# Nanobody design against a Mesorhizobium DUF4279 protein

A phenylalanine on a β-strand, with an arginine and a lysine nearby, marks this site on a DUF4279 domain-containing protein from Mesorhizobium. Neighbouring strands present a mix of acidic and aromatic side chains. The binder is a nanobody (VHH) of 114 residues. All structures here are modelled, and every effect on binding is a prediction, not a measurement.

Target sequence: MSPRPSLRFFGDTLDPQEISRQLACAPTTAERKGDLMGPKRNIIARTGGWKLSFVEGQGDQLDRQISRLLAATVASSEVWKHLTQAFEADVFCGVWLDEPMQGLSLEPATLAELGLRGLRLELDIYYSDPTDPEE

Starting nanobody: QVQLVETGGGLVQPGGSLRLSCTASGFYVDEFRITWYRQAPGKQRELVAVIYPIGGKTNYTDSVRGRFTISRDNTKNMVYLQMNSLKPEDTAVYYCNVRNSSSWGQGTQVTVSS

Predicted structure:
């Protein structure tokens, strides 16, 4: 199991440069609604987005990766509250289980870091049985 | 700002087909788990189909498996429910929902009647 969380903001009025300035952090990817995207520049962004993802710390427990992700930002609690009220915001992680049953723990401090910022934790958890047909 | 709008419902005879559409605003349909639900009169809302962001994996409730197909068009920011071989039991208001939110749209009525 190798979780890789990302901090995400979405919204039609999102200005990526303003998010970066308020969080003192450059995103991994970002766009405004209406931006031309894709290799042929033929895809129009249907909303604005700002995402920060880490590759470093693969294999670490999820709560340590979340804490590192949030520590890459520098902002007051008031700024966080404003941003998470103005935009659809979360920490998202796809989790691929190695076995049919595995546990996951988050420490109280990590939960508090998310809660104080107004961030939802979104986990999509998968297990592909090797004998299952592809769907 | 997050909105989902359901369209495409109607009256159809048993054995017929309909395609429902769910139009998203304020987020991307390939970044969140999107689920179709339905609610028949006097019954609880039930899950019909789900599509996940990573890998585009899908799943269905047993009563519709093989007849309904959930899909998405990321360019149009839309999710579809293709419903084939419709039965009177499929009569319901159909809703799409993002990440199992407690916020629901108006839904779209599907009526299967001879």

Numbering is sequential along each chain and follows no antibody scheme. At the start, the binder's CDR1 covers target F10, CDR2 lies against target F92, W96, D124 and Y126, and CDR3 reaches target E88. Each round makes one or more swaps in the current lead, the best design so far, and is judged against it.

## CDR2 and the charged contacts

Round 1 makes the swap P53A in CDR2, where the proline packs on target F92 and D124. By the model, the variant is more likely to bind, and it becomes the current lead. A53 stays on F92 and forms a backbone hydrogen bond to D124, while binder R33 gains one to the backbone of target L123 and binder K57 settles on target Y126. Proline has no amide hydrogen to donate, so freeing this backbone group probably helps.

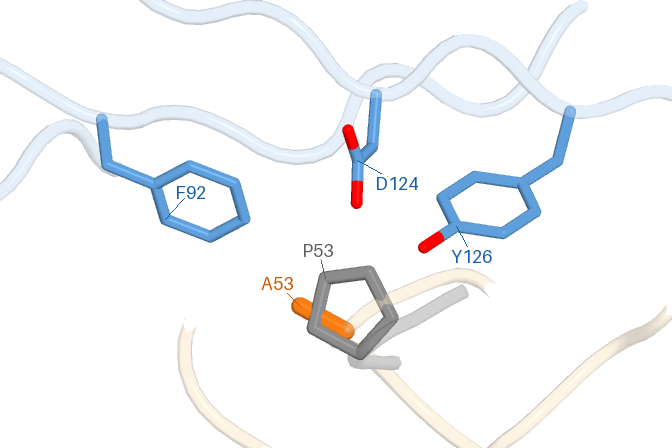
P53A near target F92, D124 and Y126, with the old side chain gray, the new one orange and target residues blue. Dashes in these pictures mark polar contacts in a single prediction; only those that persist from model to model count as bonds in the text.

Round 2 tests E31D/K57L. Binder E31, in CDR1, forms salt bridges with target R8 and K51, hydrogen-bonds to R8 through its backbone and packs on F10; K57 rests on target Y126. The model finds this pair less likely to bind. The shorter D31 loses the R8 salt bridge, and L57 touches target W96 as well as Y126. This round alone cannot assign the cost to either swap.

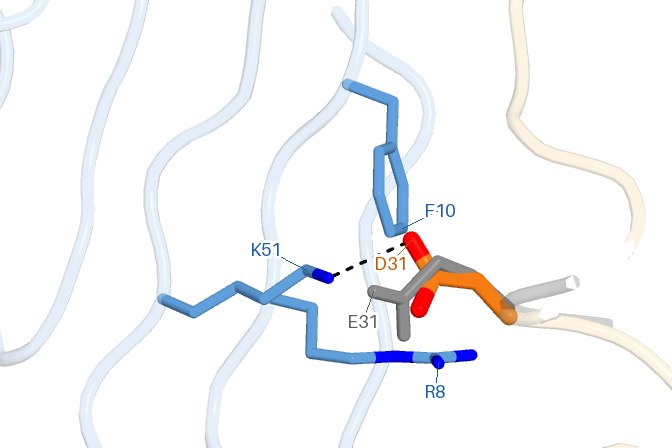
E31D beside target R8, F10 and K51.

Round 3 combines G26K/R33N/Y52Q. Binder G26 only grazes the target around F10, R33 pairs with target E122 and D124 and bonds to the L123 backbone, and Y52 lies on D124. Binding becomes far less likely in the model, which cannot place the variant reliably. Removing a positive charge from between two carboxylates is a plausible cause, though the other swaps may contribute.

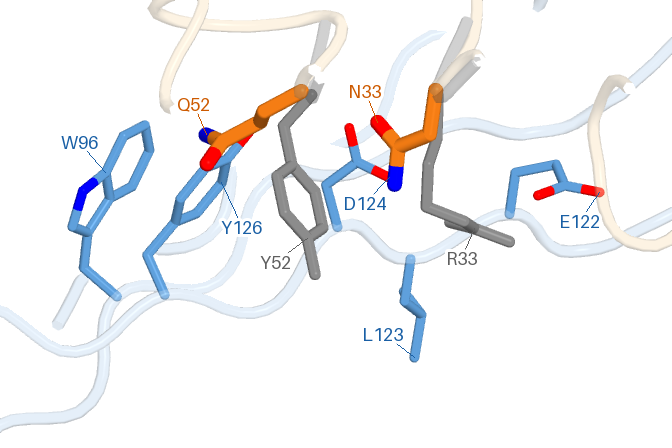
R33N and Y52Q, overlaid on the lead's pose, with target W96, E122, L123, D124 and Y126.

Round 4 introduces G55D at a CDR2 position with no consistent target contact. The variant is predicted to be less likely to bind. D55 does add a hydrogen bond to target Y126, so the contacts leave the decline unexplained.

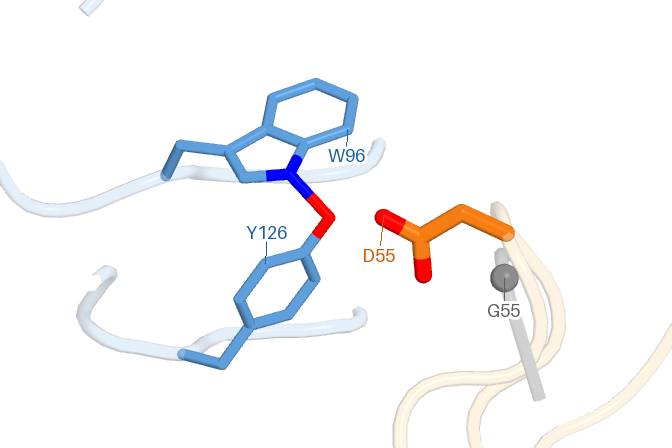
G55D near target W96 and Y126.

## The aromatic contacts

Round 5 brings together Y28T/F32L/K57D. Binder Y28 packs on target F10, E31 and T47, hydrogen-bonding to that glutamate and the T47 backbone. Binder F32 also lies on F10, and K57 on Y126. This variant is far less likely to bind by the model, and its position is uncertain. Stripping both rings from F10 may be responsible, as may the charge reversal at position 57.

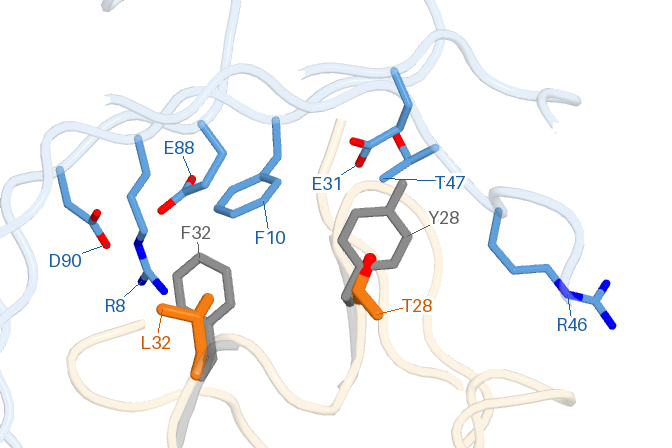
Y28T and F32L, overlaid on the lead's pose, with target residues including F10, E31 and T47.

Round 6 applies Y52F/A53Y in CDR2. Binder Y52 packs on target D124, and A53 touches F92 and bonds to D124 through its backbone. The modelled chance of binding falls. F52 reaches both D124 and Y126, and Y53 stays on F92, but the backbone bond is gone. A large ring may hold the loop away from the strand, although the swaps are not tested separately.

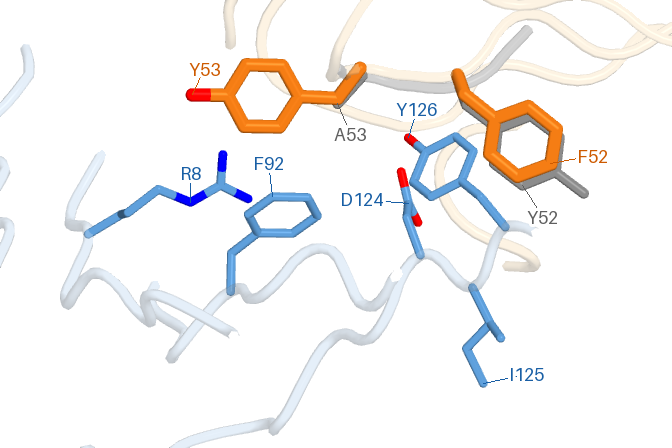
Y52F and A53Y with target R8, F92, D124, I125 and Y126.

## CDR1 and the surface around F10

Round 7 tests G26L/Y28I/R99Y. Binder G26 makes only glancing contact, and Y28 spans target F10, E31 and T47. R99, in CDR3, pairs with target E88 and packs on E122 and the like-charged R120. The model rates the variant far less likely to bind and finds no dependable arrangement for it. Losing the tyrosine's hydrogen bonds together with the arginine's salt bridge could account for this.

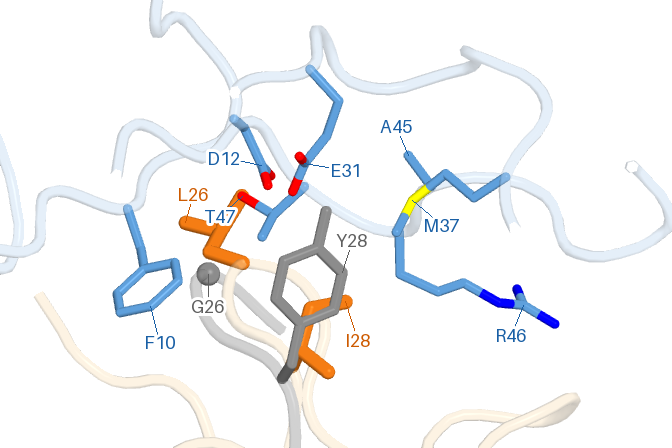
G26L and Y28I, overlaid on the lead's pose, with target residues including F10, D12, E31 and T47.

Round 8 makes G26R alone, replacing the glycine that skims target F10, G11, D12 and T47. The result is less likely to bind, according to the model. R26 remains just as peripheral and forms no salt bridge with D12, though binder Y28 picks up target A45. The loop may prefer glycine's flexibility here.

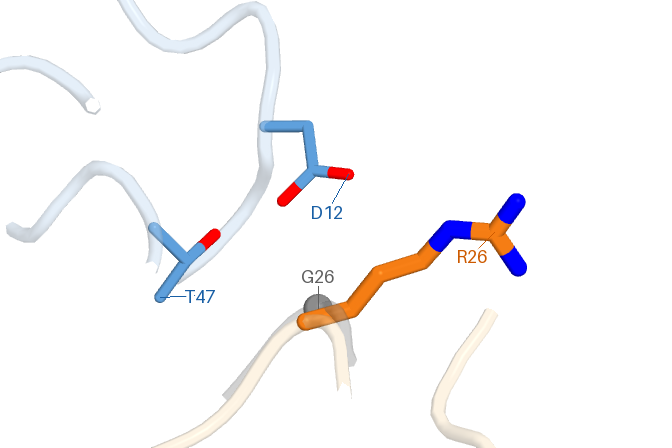
G26R near target D12 and T47.

Round 9 tries F27Y next door, where the binder's phenylalanine lightly brushes target F10 and T47. Binding is predicted to be less likely. Y27 brushes only T47, while binder Y28 gains contact with target A45, and binder R99 packs on target E88 and pairs with D90. These gains do not explain the result; the hydroxyl may disturb CDR1's own packing.

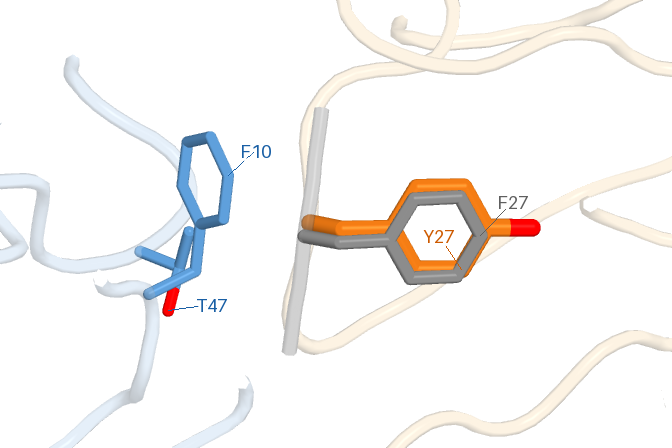
F27Y beside target F10 and T47.

Round 10 isolates E31D, shortening the binder glutamate that bridges target R8 and K51. By the model, the variant is about as likely to bind, and the current lead stays. D31 gives up the R8 salt bridge but retains the K51 bridge, the backbone bond to R8 and contact with F10. The lost bridge thus seems dispensable, which points to K57L, alone or in combination, as the cost in round 2.

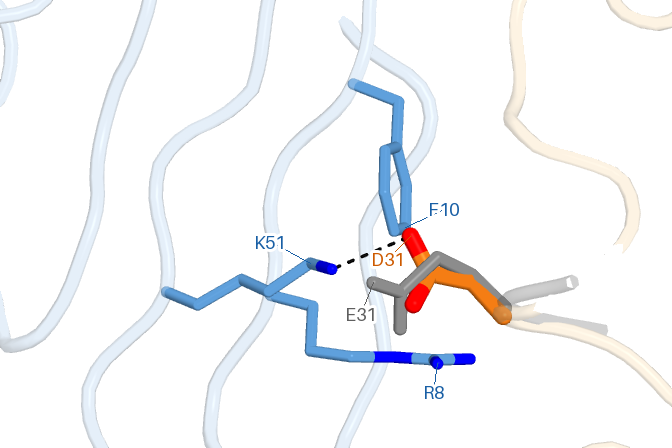
E31D with target R8, F10 and K51.

Round 11 pairs Y28F/R33L. The hydroxyl-bearing Y28 bonds to target E31 and the T47 backbone, while R33 engages target E122, L123 and D124. The predicted likelihood of binding drops sharply, and no trustworthy complex emerges. Neither new side chain can make those polar contacts. As in round 3, suspicion falls on the loss of R33, without proof.

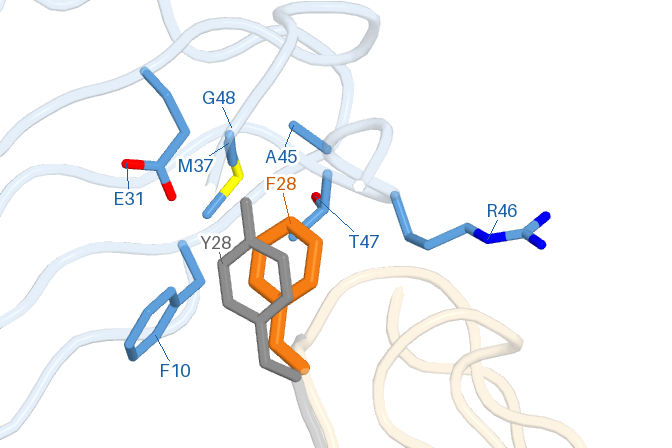
Y28F, overlaid on the lead's pose, with target residues including F10, E31 and T47.

Round 12 tests Y28N/F32R/A53P. Binder Y28 and F32 share target F10, and A53 holds its backbone bond to D124. The model sees essentially no change in the likelihood of binding, so the current lead is retained. N28 bonds to the backbone of target R46, R32 pairs with target E88, and P53 keeps only F92.

Elsewhere, binder V2 leaves E88 and R33 loses its L123 bond. Binder E31 loses its R8 salt bridge and sits near target E31. The new polar contacts may offset these losses, and F10 evidently need not be covered by these rings in every design.

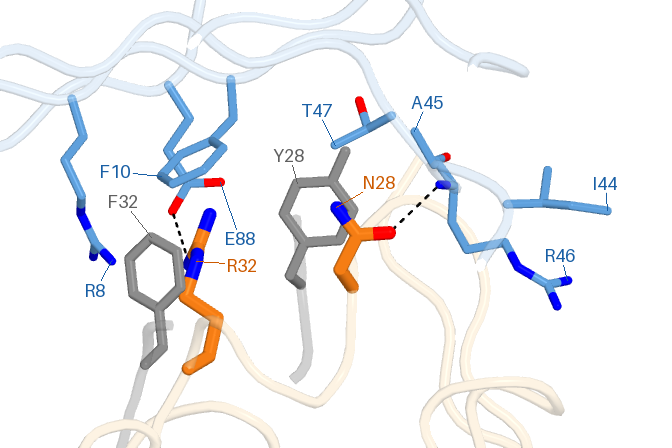
Y28N and F32R with target residues including F10, R46 and E88.

Round 13 combines Y28N/V29I/G55D. Binder Y28 lies across target F10, E31 and T47, whereas V29 and G55 have no lasting contact. This combination is more likely to bind by the model and takes over as the current lead. N28 packs on target R46 and bonds to its backbone, I29 has no stable target contact, and D55 just grazes W96 and Y126.

Binder Y52 gains a hydrogen bond to the backbone of target I125, and R33 packs on D124. Binder V2 leaves target E88, R99 stops packing on R120, and binder E31 loses its R8 salt bridge and approaches target E31. The binder appears to reseat itself. No single swap earns the credit, and G55D, unfavorable alone, is carried forward with the others.

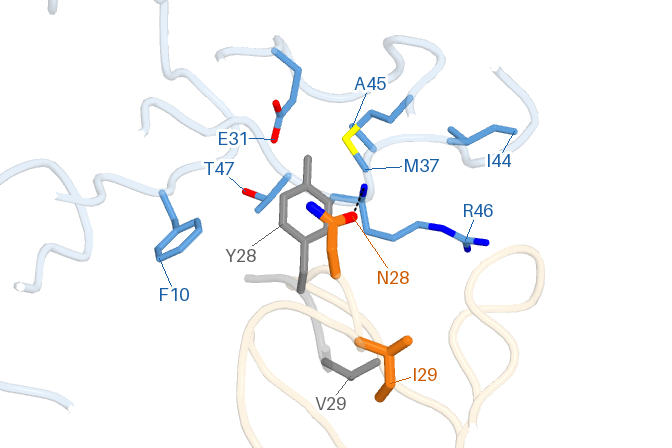
Y28N and V29I with target residues including F10, E31, R46 and T47.

## The CDR2 strand contacts and the CDR1 flank

Round 14 makes F32V/Y52R/A53T. Binder F32 rests on target F10, Y52 lies along D124 to Y126 and bonds to the I125 backbone, and A53 contacts F92 and D124. The variant is much less likely to bind in the model, with no reliable placement. Losing two rings and adding a branched side chain close to the strand may together spoil the fit.

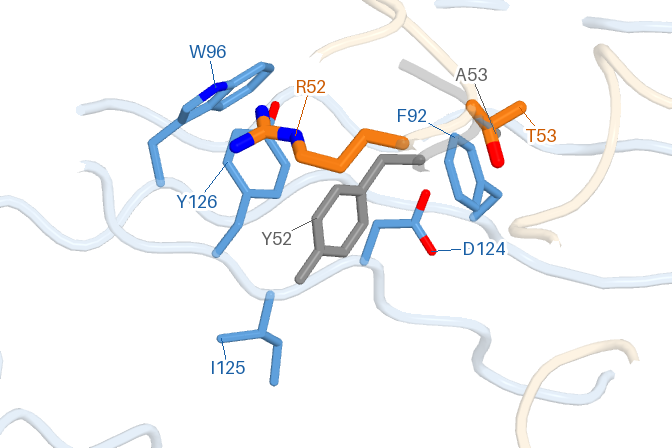
Y52R and A53T, overlaid on the lead's pose, with target F92, W96, D124, I125 and Y126.

Round 15 applies N28Y, replacing the binder asparagine that packs and hydrogen-bonds at target R46. By the model, binding is far less likely, and the complex cannot be placed with confidence. Tyrosine was accommodated in earlier leads, so it seems to be incompatible with the binder now that I29 and D55 are present.

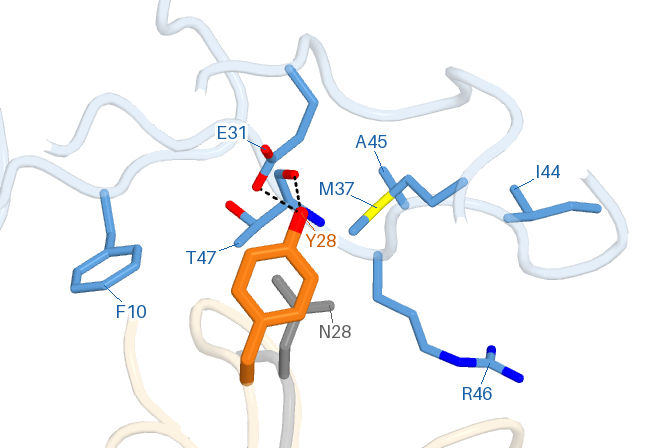
N28Y with target residues including F10, E31, R46 and T47.

Round 16 tries T58V in CDR2, where the threonine scarcely reaches target E135. The predicted likelihood of binding is about the same, and the swap is not kept. V58 is equally marginal, suggesting that the hydroxyl matters little.

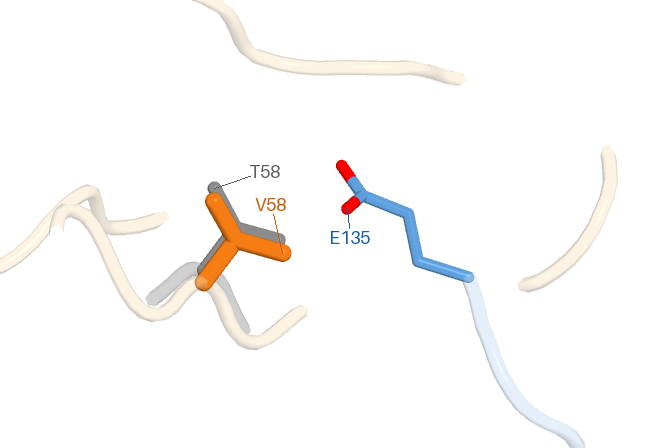
T58V near target E135.

Round 17 tests G26V/F27D/E31D. Binder G26 and F27 skim target R46 and T47. Binder E31 contacts R8, F10 and K51 and lies close to target E31. The model makes this variant less likely to bind. V26 and D27 stay peripheral, D31 remains near the target glutamate, and framework T75 loses a backbone bond to target R46. As in rounds 8 and 9, altering positions 26 and 27 may disturb the loop's shape.

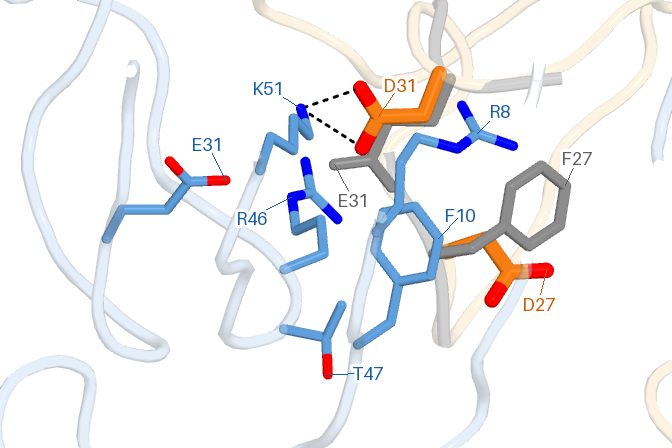
F27D and E31D with target R8, F10, E31, R46, T47 and K51.

Round 18 pairs E31D/K57P. Binder E31 bridges to target K51 but sits near the like-charged target E31, and K57 packs on W96 and Y126. The variant is more likely to bind, by the model, and becomes the current lead. D31 keeps the K51 bridge, the R8 backbone bond and F10 contact while clearing the target glutamate, and P57 touches only Y126. Reduced repulsion and a stiffer CDR2 are both plausible reasons, but neither swap is isolated in this background.

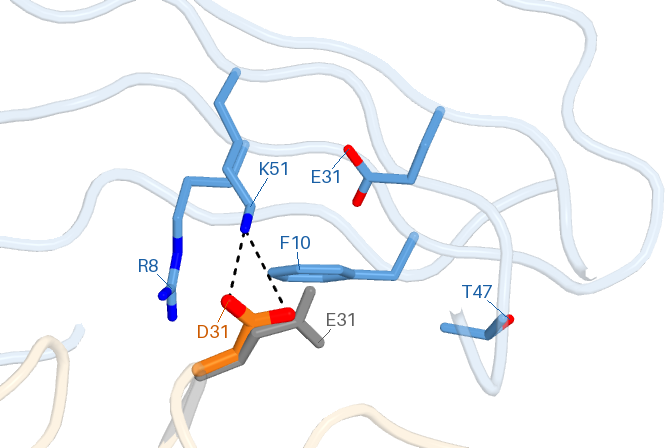
E31D with target R8, F10, E31, T47 and K51.

## The whole interface

The best design overall is the round 18 variant, carrying Y28N/V29I/E31D/P53A/G55D/K57P. By the model it is far more likely to bind than the start, and its interface is predicted with confidence.

Final nanobody: QVQLVETGGGLVQPGGSLRLSCTASGFNIDDFRITWYRQAPGKQRELVAVIYAIDGPTNYTDSVRGRFTISRDNTKNMVYLQMNSLKPEDTAVYYCNVRNSSSWGQGTQVTVSS

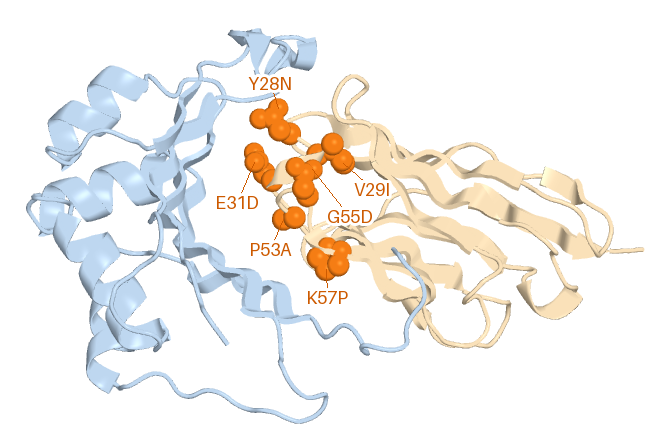
The final complex, with the target pale blue, the binder pale orange and side chains that differ from the start as orange spheres.

Along the target strand from E122 to Y126, the predictions favor a positive charge and close backbone contact. Binder R33 pairs with E122 and D124 and bonds to the L123 backbone, aromatic Y52 bonds to the I125 backbone, and small A53 offers its backbone to D124. Binder A53 and I54 give nonpolar cover to target F92, and P57 rests on Y126.

Around target F10, they favor the ring of binder F32 and an acid at position 31 that reaches target K51 while avoiding target E31. With I29 and D55 present, position 28 favors asparagine bonded to the target R46 backbone. Framework N74, T75 and N77 add packing on target I43, N42 and R46, respectively, and CDR3 R99 touches E122.

The predictions argue against altering binder G26 or F27 and against restoring Y28 in the later background. They also disfavor removing R33 or enlarging A53, although that evidence comes from combined swaps. An added contact does not by itself make predicted binding more likely, and a swap's value can depend on its neighbours.